# Designing a minibinder for the PR-1-like protein of Rhizodiscina lignyota

Target sequence: MALLFSTLVVAVPTETRPEMAKRTTGPSCADSSDIKDVITNVHNAHRVYHQAGDVTWNDTLASFAQNWVNKCVFQHSGGPYGENLYAVMPGPTNDWPSATKDGLDAWVYEVKDYSYDSPGFSETTGHYTQYVWKASHQVGCAWNTVDCSGQAIFLCEYWPVGNVEGEYQDNVLPPK

Starting binder: MKFEVVEIEDNSVTIKVDKEEFDEVIEKLKELVDKYGIKAIIQTDDGKYYIKVNLAPEDADLLK

Backbone model:
Amino acid sequence: MALLFSTLVVAVPTETRPEMAKRTTGPSCADSSDIKDVITNVHNAHRVYHQAGDVTWNDTLASFAQNWVNKCVFQHSGGPYGENLYAVMPGPTNDWPSATKDGLDAWVYEVKDYSYDSPGFSETTGHYTQYVWKASHQVGCAWNTVDCSGQAIFLCEYWPVGNVEGEYQDNVLPPK
Amino acid sequence: MKFEVVEIEDNSVTIKVDKEEFDEVIEKLKELVDKYGIKAIIQTDDGKYYIKVNLAPEDADLLK
């Protein structure tokens, strides 16, 4: 790729690194008050609209999410918490609060496919139902802080766990 | 490389990918990002992977 010096002239971003190419590492959400505020405020705006109480940030959940997402495996952890996963490729270069909001919005937009008259699991609504799960009170999230093959991976952990079979009617409520 | 097209919009295609194919699809997506500047949004539900790519439907063969 020696050809690219003239191509690289416009690519002097603050995140410029040696050519290892796999460039989308996020900030520590736990150490980023603006990102934590986006996570909690955006959740809680939708949760109150869906008759659920607020979630609050929990550092134990965030540490769990951080450790898991840094394994660069886009799978649920199998851990004891509820989980929502999201990834983009490529990740953003610098506007992580906006990228975080985009992930949160993608999850809650699944409400368009949910039927309150037929409560339950669906492949296309599972992120929404965990997002607004009434019994869940705490959240902690992370972006990968290591390179994950060009993916920016976002994971939120919820406690108590949502998406429990048989409990959707009581935990996923229509907008007021 | 195997995938199923599950949603079509004006300038994006959503594919469903089984777990066994996911790593190969991610490597292909990286090539397309590098070559064409595409963007992908990736979600998972019930052990399936849903990938929305900003490609027109007629260009979905680039994923193969």
């Amino acid at each position: 790729m020696a050809l690219l010096f003239s191509t690289l002239v416009v690519a002097v971003p603050t995140e410029t690194r040696p050519e290892m190419a796999k460039r989308t590492t996020g900030p520590s959400c736990a150490d980023s008050s603006d990102i934590k505020d986006v996570i909690t405020n955006v959740h809680n705006a939708h949760r109150v609209y869906h008759q659920a109480g607020d979630v609050t940030w929990n550092d134990t959940l965030a540490s769990f999410a951080q450790n898991w997402v840094n394994k660069c495996v886009f799978q649920h952890s199998g851990g004891p918490y509820g989980e929502n996963l999201y990834a983009v490729m490529p990740g953003p270069t610098n506007d992580w609060p906006s990228a975080t909001k985009d992930g949160l919005d993608a999850w809650v937009y699944e409400v368009k496919d949910y039927s309150y008259d037929s409560p339950g699991f669906s492949e296309t609504t599972g992120h929404y139902t965990q997002y607004v799960w009434k019994a869940s009170h705490q959240v902690g999230c992370a972006w990968n802080t290591v390179d994950c093959s060009g993916q920016a991976i976002f994971l939120c952990e919820y406690w108590p766990v949502g998406n429990v079979e048989g409990e959707y009617q009581d935990n996923v409520l229509p907008p007021k | 490389m195997k995938f199923e097209v599950v949603e079509i919009e004006d300038n994006s295609v959503t594919i469903k990918v089984d777990k066994e194919e996911f790593d190969e699809v991610i490597e292909k997506l990286k090539e397309l990002v590098d070559k064409y500047g595409i963007k992908a949004i990736i979600q998972t539900d019930d052990g399936k992977y849903y990938i929305k790519v900003n490609l027109a439907p007629e260009d979905a063969d680039l994923l193969k």

Nothing here is measured: every structure and every effect on binding is a model's prediction.

## Step 1: Pro17, Pro19, Ile25 and Ser41

How does the binder fare with proline in place of Val17 (strand 2) and Lys19 (helix 1), isoleucine in place of Val25 (helix 1), and serine in place of Ile41 (strand 3)?

Result: A large predicted loss, so the starting design remains the incumbent. The variant has no dependable placement on the target. Proline lacks a backbone NH and may disrupt both strand and helix, while serine offers little to replace Ile41's packing against target Tyr86. No single replacement can be blamed.

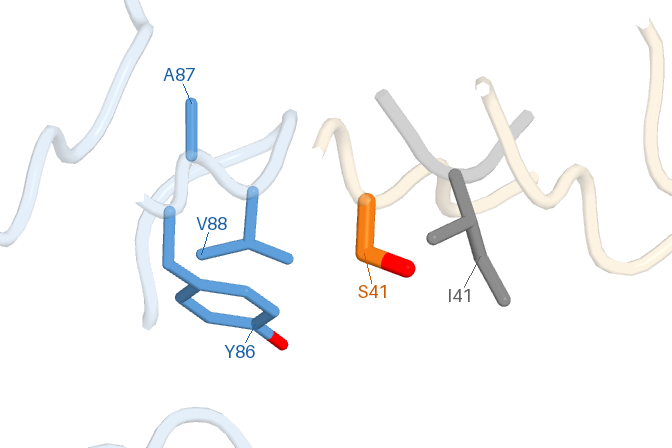
Serine in place of Ile41 near target Tyr86, Ala87 and Val88, with the old side chain gray, the new one orange and target residues blue. Only one of the repeated predictions is pictured each time, with dashes for its possible hydrogen bonds; a bond that most other predictions lack is treated as absent in the text.

## Step 2: Lys56

What does lysine in place of Ala56, in a binder loop, do?

Result: Predicted binding is about level, and the incumbent stays. Neither side chain touches the target consistently. Elsewhere, binder Ile41 lets go of target Tyr86, and binder Thr44 of target Leu85 and His127, at no evident cost.

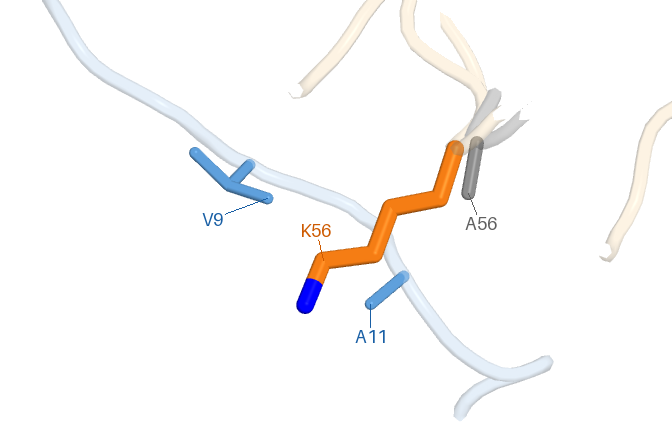
Lysine in place of Ala56 near target Val9 and Ala11, with the old binder overlaid on the new pose.

## Step 3: Ile33, Tyr40, Leu44 and Arg45

What follows from isoleucine in place of Val33 in helix 1, with tyrosine in place of Ala40, leucine in place of Thr44 and arginine in place of Asp45 in strand 3?

Result: This is a far poorer predicted binder and is dropped. Its position on the target is uncertain. In the incumbent, Ala40 shares a backbone hydrogen bond with target Met89, while Thr44 rests against target Phe74 and Leu85 and hydrogen-bonds through its backbone to His127. Larger side chains may crowd this strand, though their effects cannot be separated.

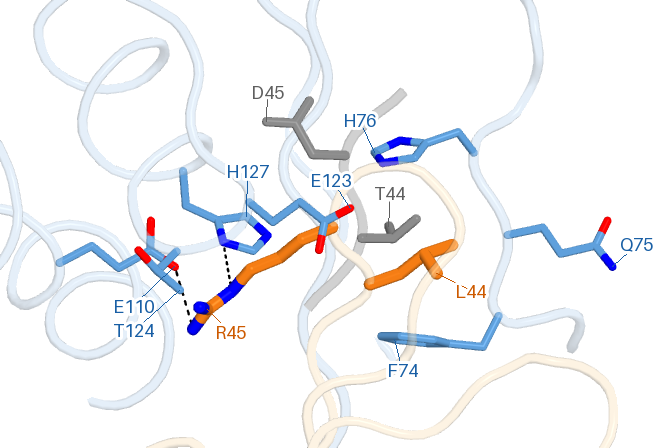
Leucine in place of Thr44 and arginine in place of Asp45, with target Phe74, Glu110, Glu123 and His127.

## Step 4: His45

What about histidine in place of Asp45, on the binder's strand 3?

Result: Neither a predicted gain nor a loss; the incumbent holds. Aspartate lies against target Phe121 and Glu123, whereas histidine only grazes Glu110, Glu123 and His127. The pose moves, and hydrogen bonds from binder Thr44 to target His127 and from binder Tyr50 to target Glu123 disappear. Any relief from removing an acid beside Glu123 may be offset by the looser fit.

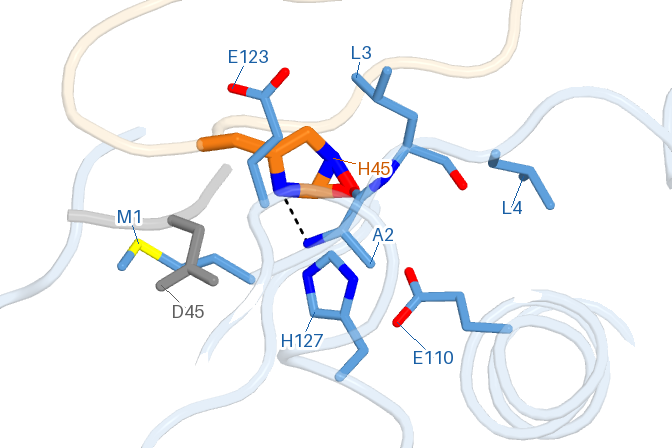
Histidine in place of Asp45, with target Glu110, Glu123 and His127.

## Step 5: Leu22, Glu30, Met46 and His50

How does the binder respond to leucine in place of Phe22 and glutamate in place of Lys30 (helix 1), methionine in place of Asp46 (a loop), and histidine in place of Tyr50 (strand 4)?

Result: A predicted loss, and the set is discarded. No convincing complex emerges. The incumbent's Phe22 leans on target Phe74, its Asp46 on Phe121, and its Tyr50 hydrogen-bonds to Glu123. Disturbing these together could explain the loss, but the culprit is unknown.

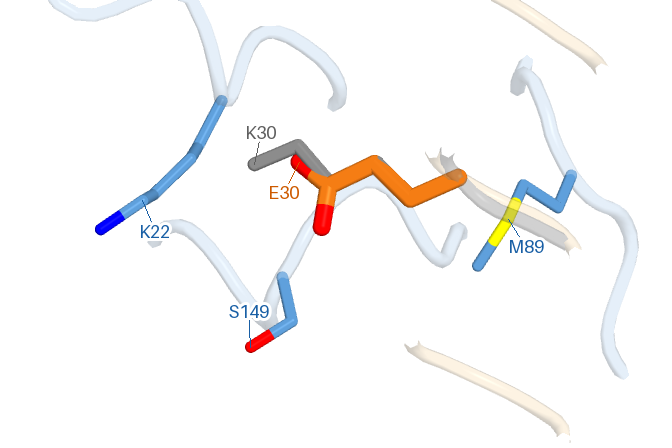
Glutamate in place of Lys30, overlaid on the earlier pose, near target Lys22, Met89 and Ser149.

## Step 6: Leu30

What happens with leucine in place of Lys30, in the binder's helix 1?

Result: Predicted binding hardly changes, so lysine stays. It only brushes target Met89 and Ser149, while leucine settles against Arg23 and Ser149. Binder Tyr50 also loses its hydrogen bond to target Glu123. The changes may cancel, or may simply matter little.

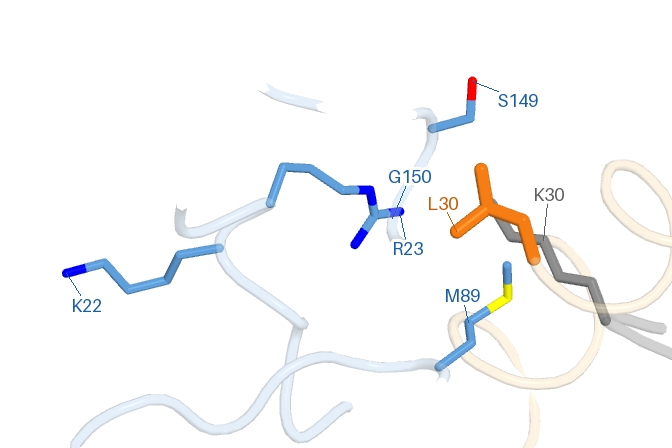
Leucine in place of Lys30, with target Arg23, Met89 and Ser149.

## Step 7: Leu39, Phe42, Asp44 and Asn46

What comes of leucine in place of Lys39, phenylalanine in place of Ile42 and aspartate in place of Thr44 along strand 3, plus asparagine in place of Asp46 just beyond?

Result: The variant is a much poorer predicted binder and is set aside. It cannot be placed reliably. The incumbent's Ile42 fits against target Phe74 and Ala87, pairing backbones with the latter. A ring might not fit there, and aspartate at 44 would bring charge toward the target's greasy Phe74 and Leu85. Neither idea is tested alone.

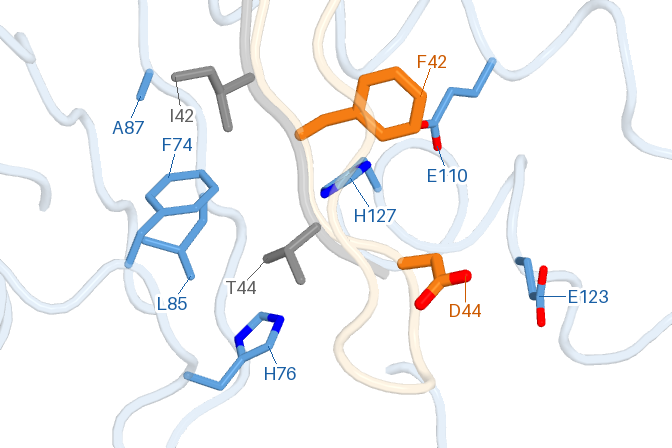
Phenylalanine in place of Ile42 and aspartate in place of Thr44, overlaid on the earlier pose, with target Phe74, Leu85, Ala87 and His127.

## Step 8: Met45

How does methionine in place of Asp45, on strand 3, compare?

Result: A large predicted gain makes this the new incumbent. Methionine keeps the contacts with target Phe121 and Glu123 and extends to Gly126 and His127. Nearby, binder Gln43 now meets target His127, binder Tyr50 lies against target Glu123, and binder Thr44's backbone hydrogen-bonds to target His76. Since histidine also removed the acid and brought no benefit, the likely advantage is a flexible, nonpolar chain that fills the site.

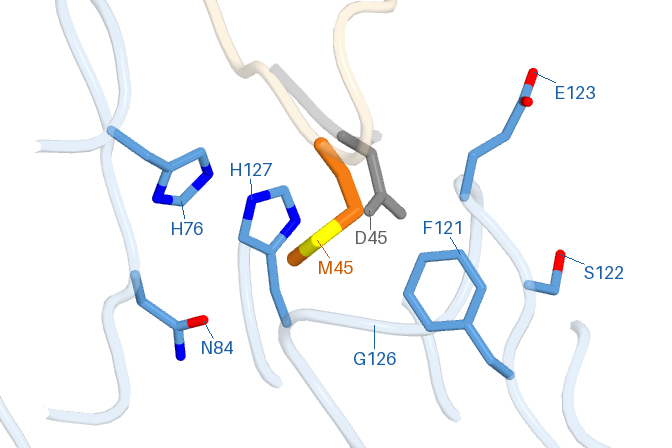
Methionine in place of Asp45, with target Phe121, Glu123, Gly126 and His127.

## Step 9: Leu43

What is the effect of leucine in place of Gln43, midway along strand 3?

Result: This is a better predicted binder and takes over as incumbent. Glutamine touches target His127; leucine touches both His127 and Tyr86. More hydrocarbon surface against these rings probably helps, even though binder Thr44's hydrogen bond to target His76 goes.

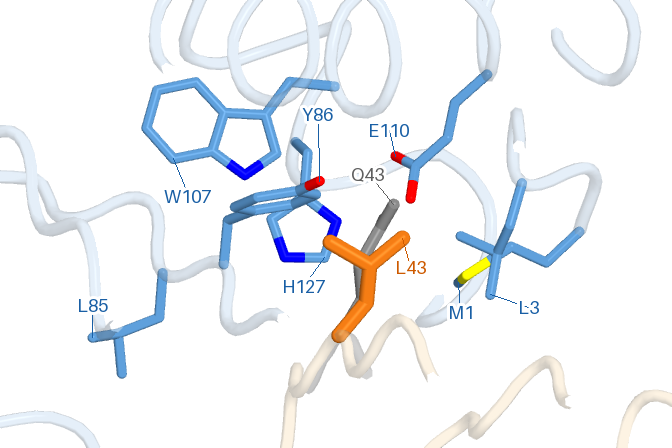
Leucine in place of Gln43, with target Tyr86, Trp107 and His127.

## Step 10: Ile36

Does isoleucine in place of Tyr36, in helix 1, make a difference?

Result: Little predicted change, and tyrosine is retained. Neither residue engages the target steadily. Binder Leu43 loses touch with target His127 without an apparent penalty.

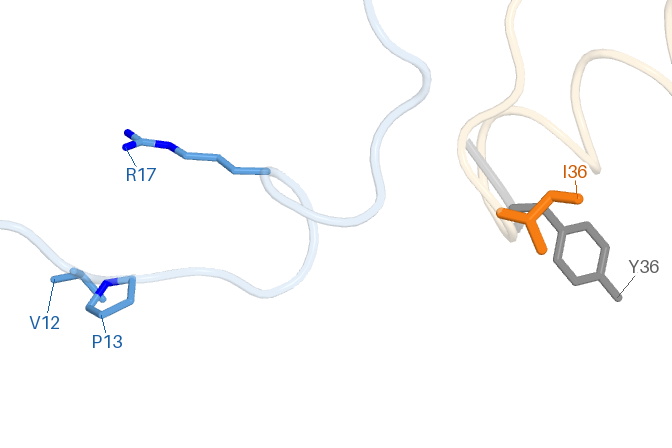
Isoleucine in place of Tyr36, near target Val12, Pro13 and Arg17.

## Step 11: Glu34

What does glutamate in place of Asp34, also in helix 1, do?

Result: The two are about equal as predicted binders, so the incumbent stands. The side chain lengthens and keeps its charge, but neither acid has a lasting partner on the target.

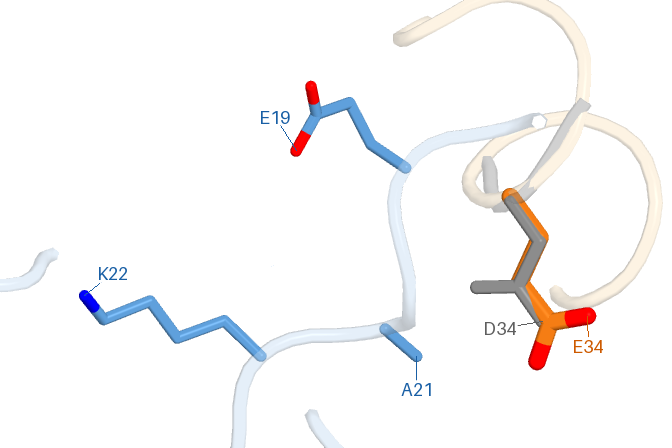
Glutamate in place of Asp34, near target Glu19, Ala21 and Lys22.

## Step 12: Val50

How does valine in place of Tyr50, on strand 4, fare?

Result: A large predicted loss; tyrosine stays. Tyrosine covers target Glu123 and Thr124 and hydrogen-bonds to Glu123, whereas valine holds neither. The binder shifts, its Met45 leaving target Phe121 and Gly126 and its Asp46 leaving Phe121. The hydrogen bond vanished harmlessly in steps 4 and 6, so the ring's reach and bulk probably matter more.

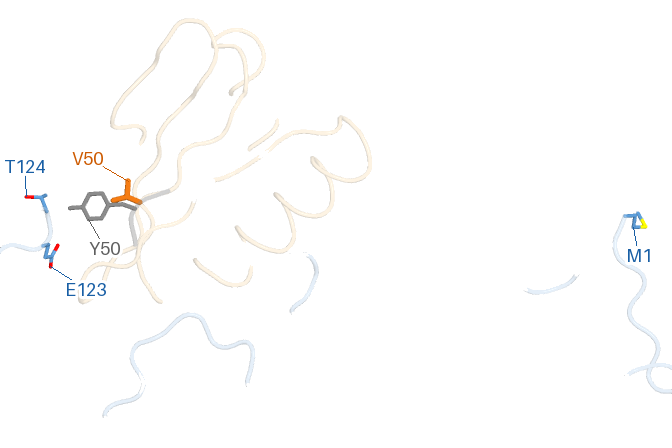
Valine in place of Tyr50, with target Glu123 and Thr124.

## Step 13: Val37, Phe49, Met50 and Ser51

What happens with valine in place of Gly37 in a loop and, on strand 4, phenylalanine in place of Tyr49, methionine in place of Tyr50 and serine in place of Ile51?

Result: A far poorer predicted binder, which is not kept. Its binding mode is unresolved. Phenylalanine lacks the hydroxyl that lets Tyr49 hydrogen-bond to the backbone of target Phe74, and methionine removes the ring beside target Glu123. Gly37 and Ile51 have no regular target contact but may support the fold. Any of these could contribute.

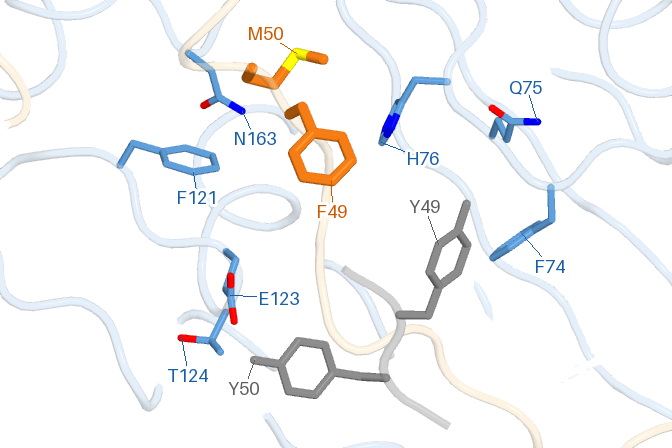
Phenylalanine in place of Tyr49 and methionine in place of Tyr50, overlaid on the earlier pose, with target Phe74, Glu123 and Thr124.

## Step 14: Glu10, Ile33, Glu41 and Trp50

What follows from glutamate in place of Asp10 (a loop), isoleucine in place of Val33 (helix 1), glutamate in place of Ile41 (strand 3), and tryptophan in place of Tyr50 (strand 4)?

Result: A predicted gain, and all four pass into the new incumbent. Binder Trp50 covers target Glu123 and Thr124 without tyrosine's hydrogen bond. Binder Glu41 keeps the packing against target Tyr86 and adds a hydrogen bond to it, although it sits near the like-charged Asp102. Binder Ile33 lies on target Met89 and Pro90 as valine did, and position 10 stays uninvolved.

Binder Leu29 also reaches target Met89, and binder Lys48 forms a salt bridge with target Glu123. The broader ring and new polar contacts are plausible contributors, but credit belongs to the set.

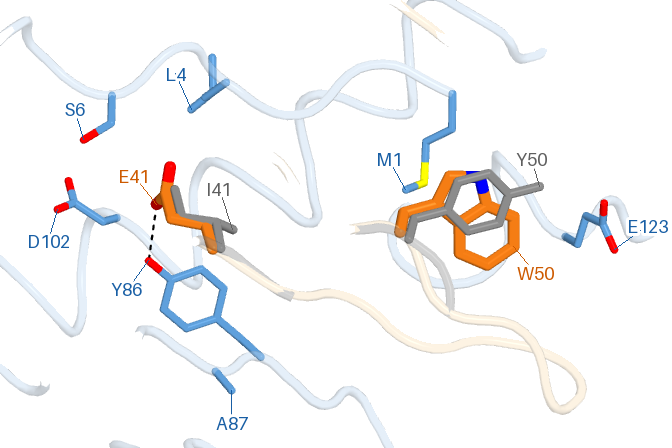
Glutamate in place of Ile41 and tryptophan in place of Tyr50, with target Tyr86, Asp102 and Glu123.

## Step 15: Met55

What about methionine in place of Leu55, in a binder loop?

Result: Predicted binding is essentially unchanged, and leucine remains. Both side chains are nonpolar, and neither makes sustained contact with the target.

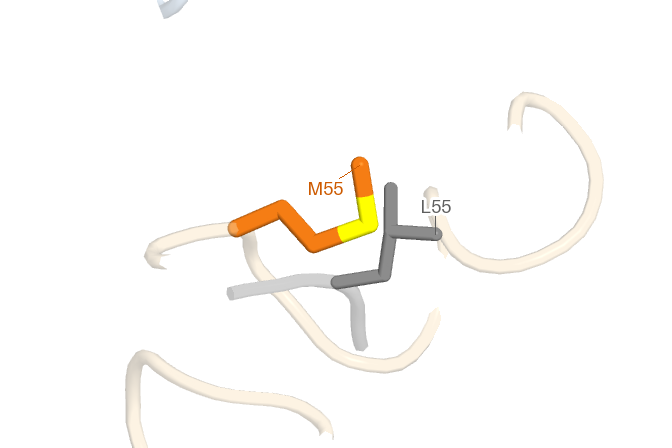
Methionine in place of Leu55, with no target residue near enough to draw.

## Step 16: Lys43

How does lysine in place of Leu43, on strand 3, compare?

Result: A predicted draw, so the incumbent is kept. Lysine gives up target Tyr86 but keeps His127, lies along Ala106 and Trp107, hydrogen-bonds to Ala106's backbone and forms a salt bridge with Glu110. The pose shifts, and binder Glu41 no longer sits close to target Asp102. The cost of stripping water from lysine's charge may offset these additions.

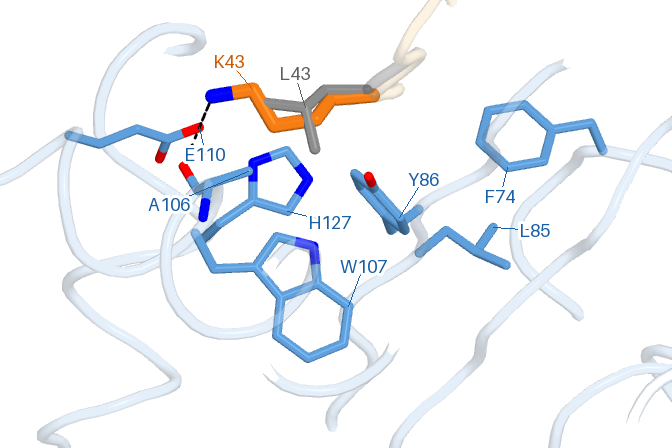
Lysine in place of Leu43, with target Tyr86, Ala106, Trp107, Glu110 and His127.

## Step 17: Asn12

What does asparagine in place of Ser12, on strand 2, do?

Result: No appreciable predicted gain or loss; serine stays. Neither residue holds the target. The pose changes and binder Asp34 gains a salt bridge with target Arg17, but the contacts do not explain why that brings no benefit.

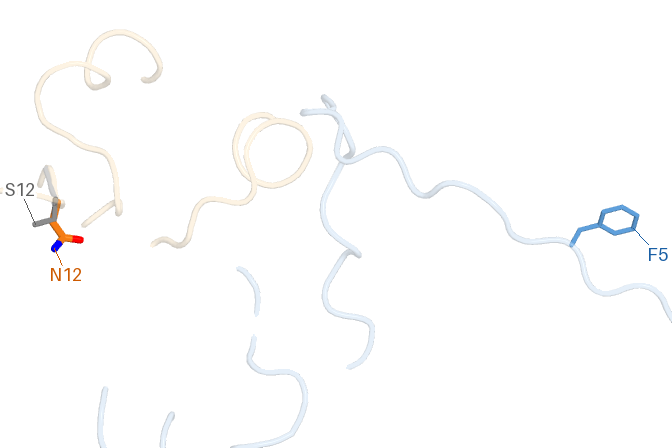
Asparagine in place of Ser12, near target Phe5.

## The best design

The incumbent from step 14 is the best overall: MKFEVVEIEENSVTIKVDKEEFDEVIEKLKELIDKYGIKAEILTMDGKYWIKVNLAPEDADLLK

It carries Glu10, Ile33, Glu41, Leu43, Met45 and Trp50, and is a far better predicted binder than the start, with a confidently modelled interface.

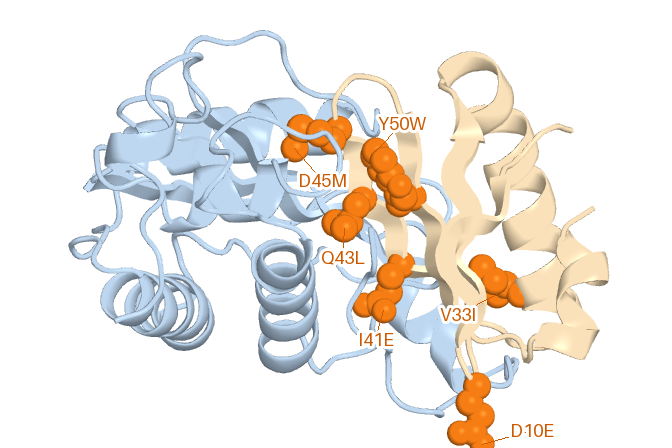
The final complex, with the target pale blue, the binder pale orange and side chains that differ from the start as orange spheres.

## What this target wants

The predictions favor a binder whose strand 3 pairs with the target's strand, joining the backbones of binder Ala40 and Ile42 to target Met89 and Ala87. Binder Phe22, Ile42, Thr44 and Tyr49 gather around target Phe74, while Ile26, Leu29 and Ile33 offer nonpolar side chains to target Met89.

The clearest preference is at binder position 45, for flexible, nonpolar methionine across target Phe121, Glu123, Gly126 and His127. Position 50 appears to need a large aromatic, tyrosine or tryptophan, over target Glu123 and Thr124. At 43, leucine is favored over glutamine, and lysine does about as well. Position 41 accommodates isoleucine or glutamate against target Tyr86. Binder Lys16 and Lys48 supply positive charge to target Glu123, though neither is tested directly.

The predictions argue against a short side chain like valine at 50. Less certainly, because these came in groups, they discourage proline within strands and helices, extra bulk at 40, 42 or 44, and an acid at 44. The single replacements tried away from the interface bring no predicted benefit.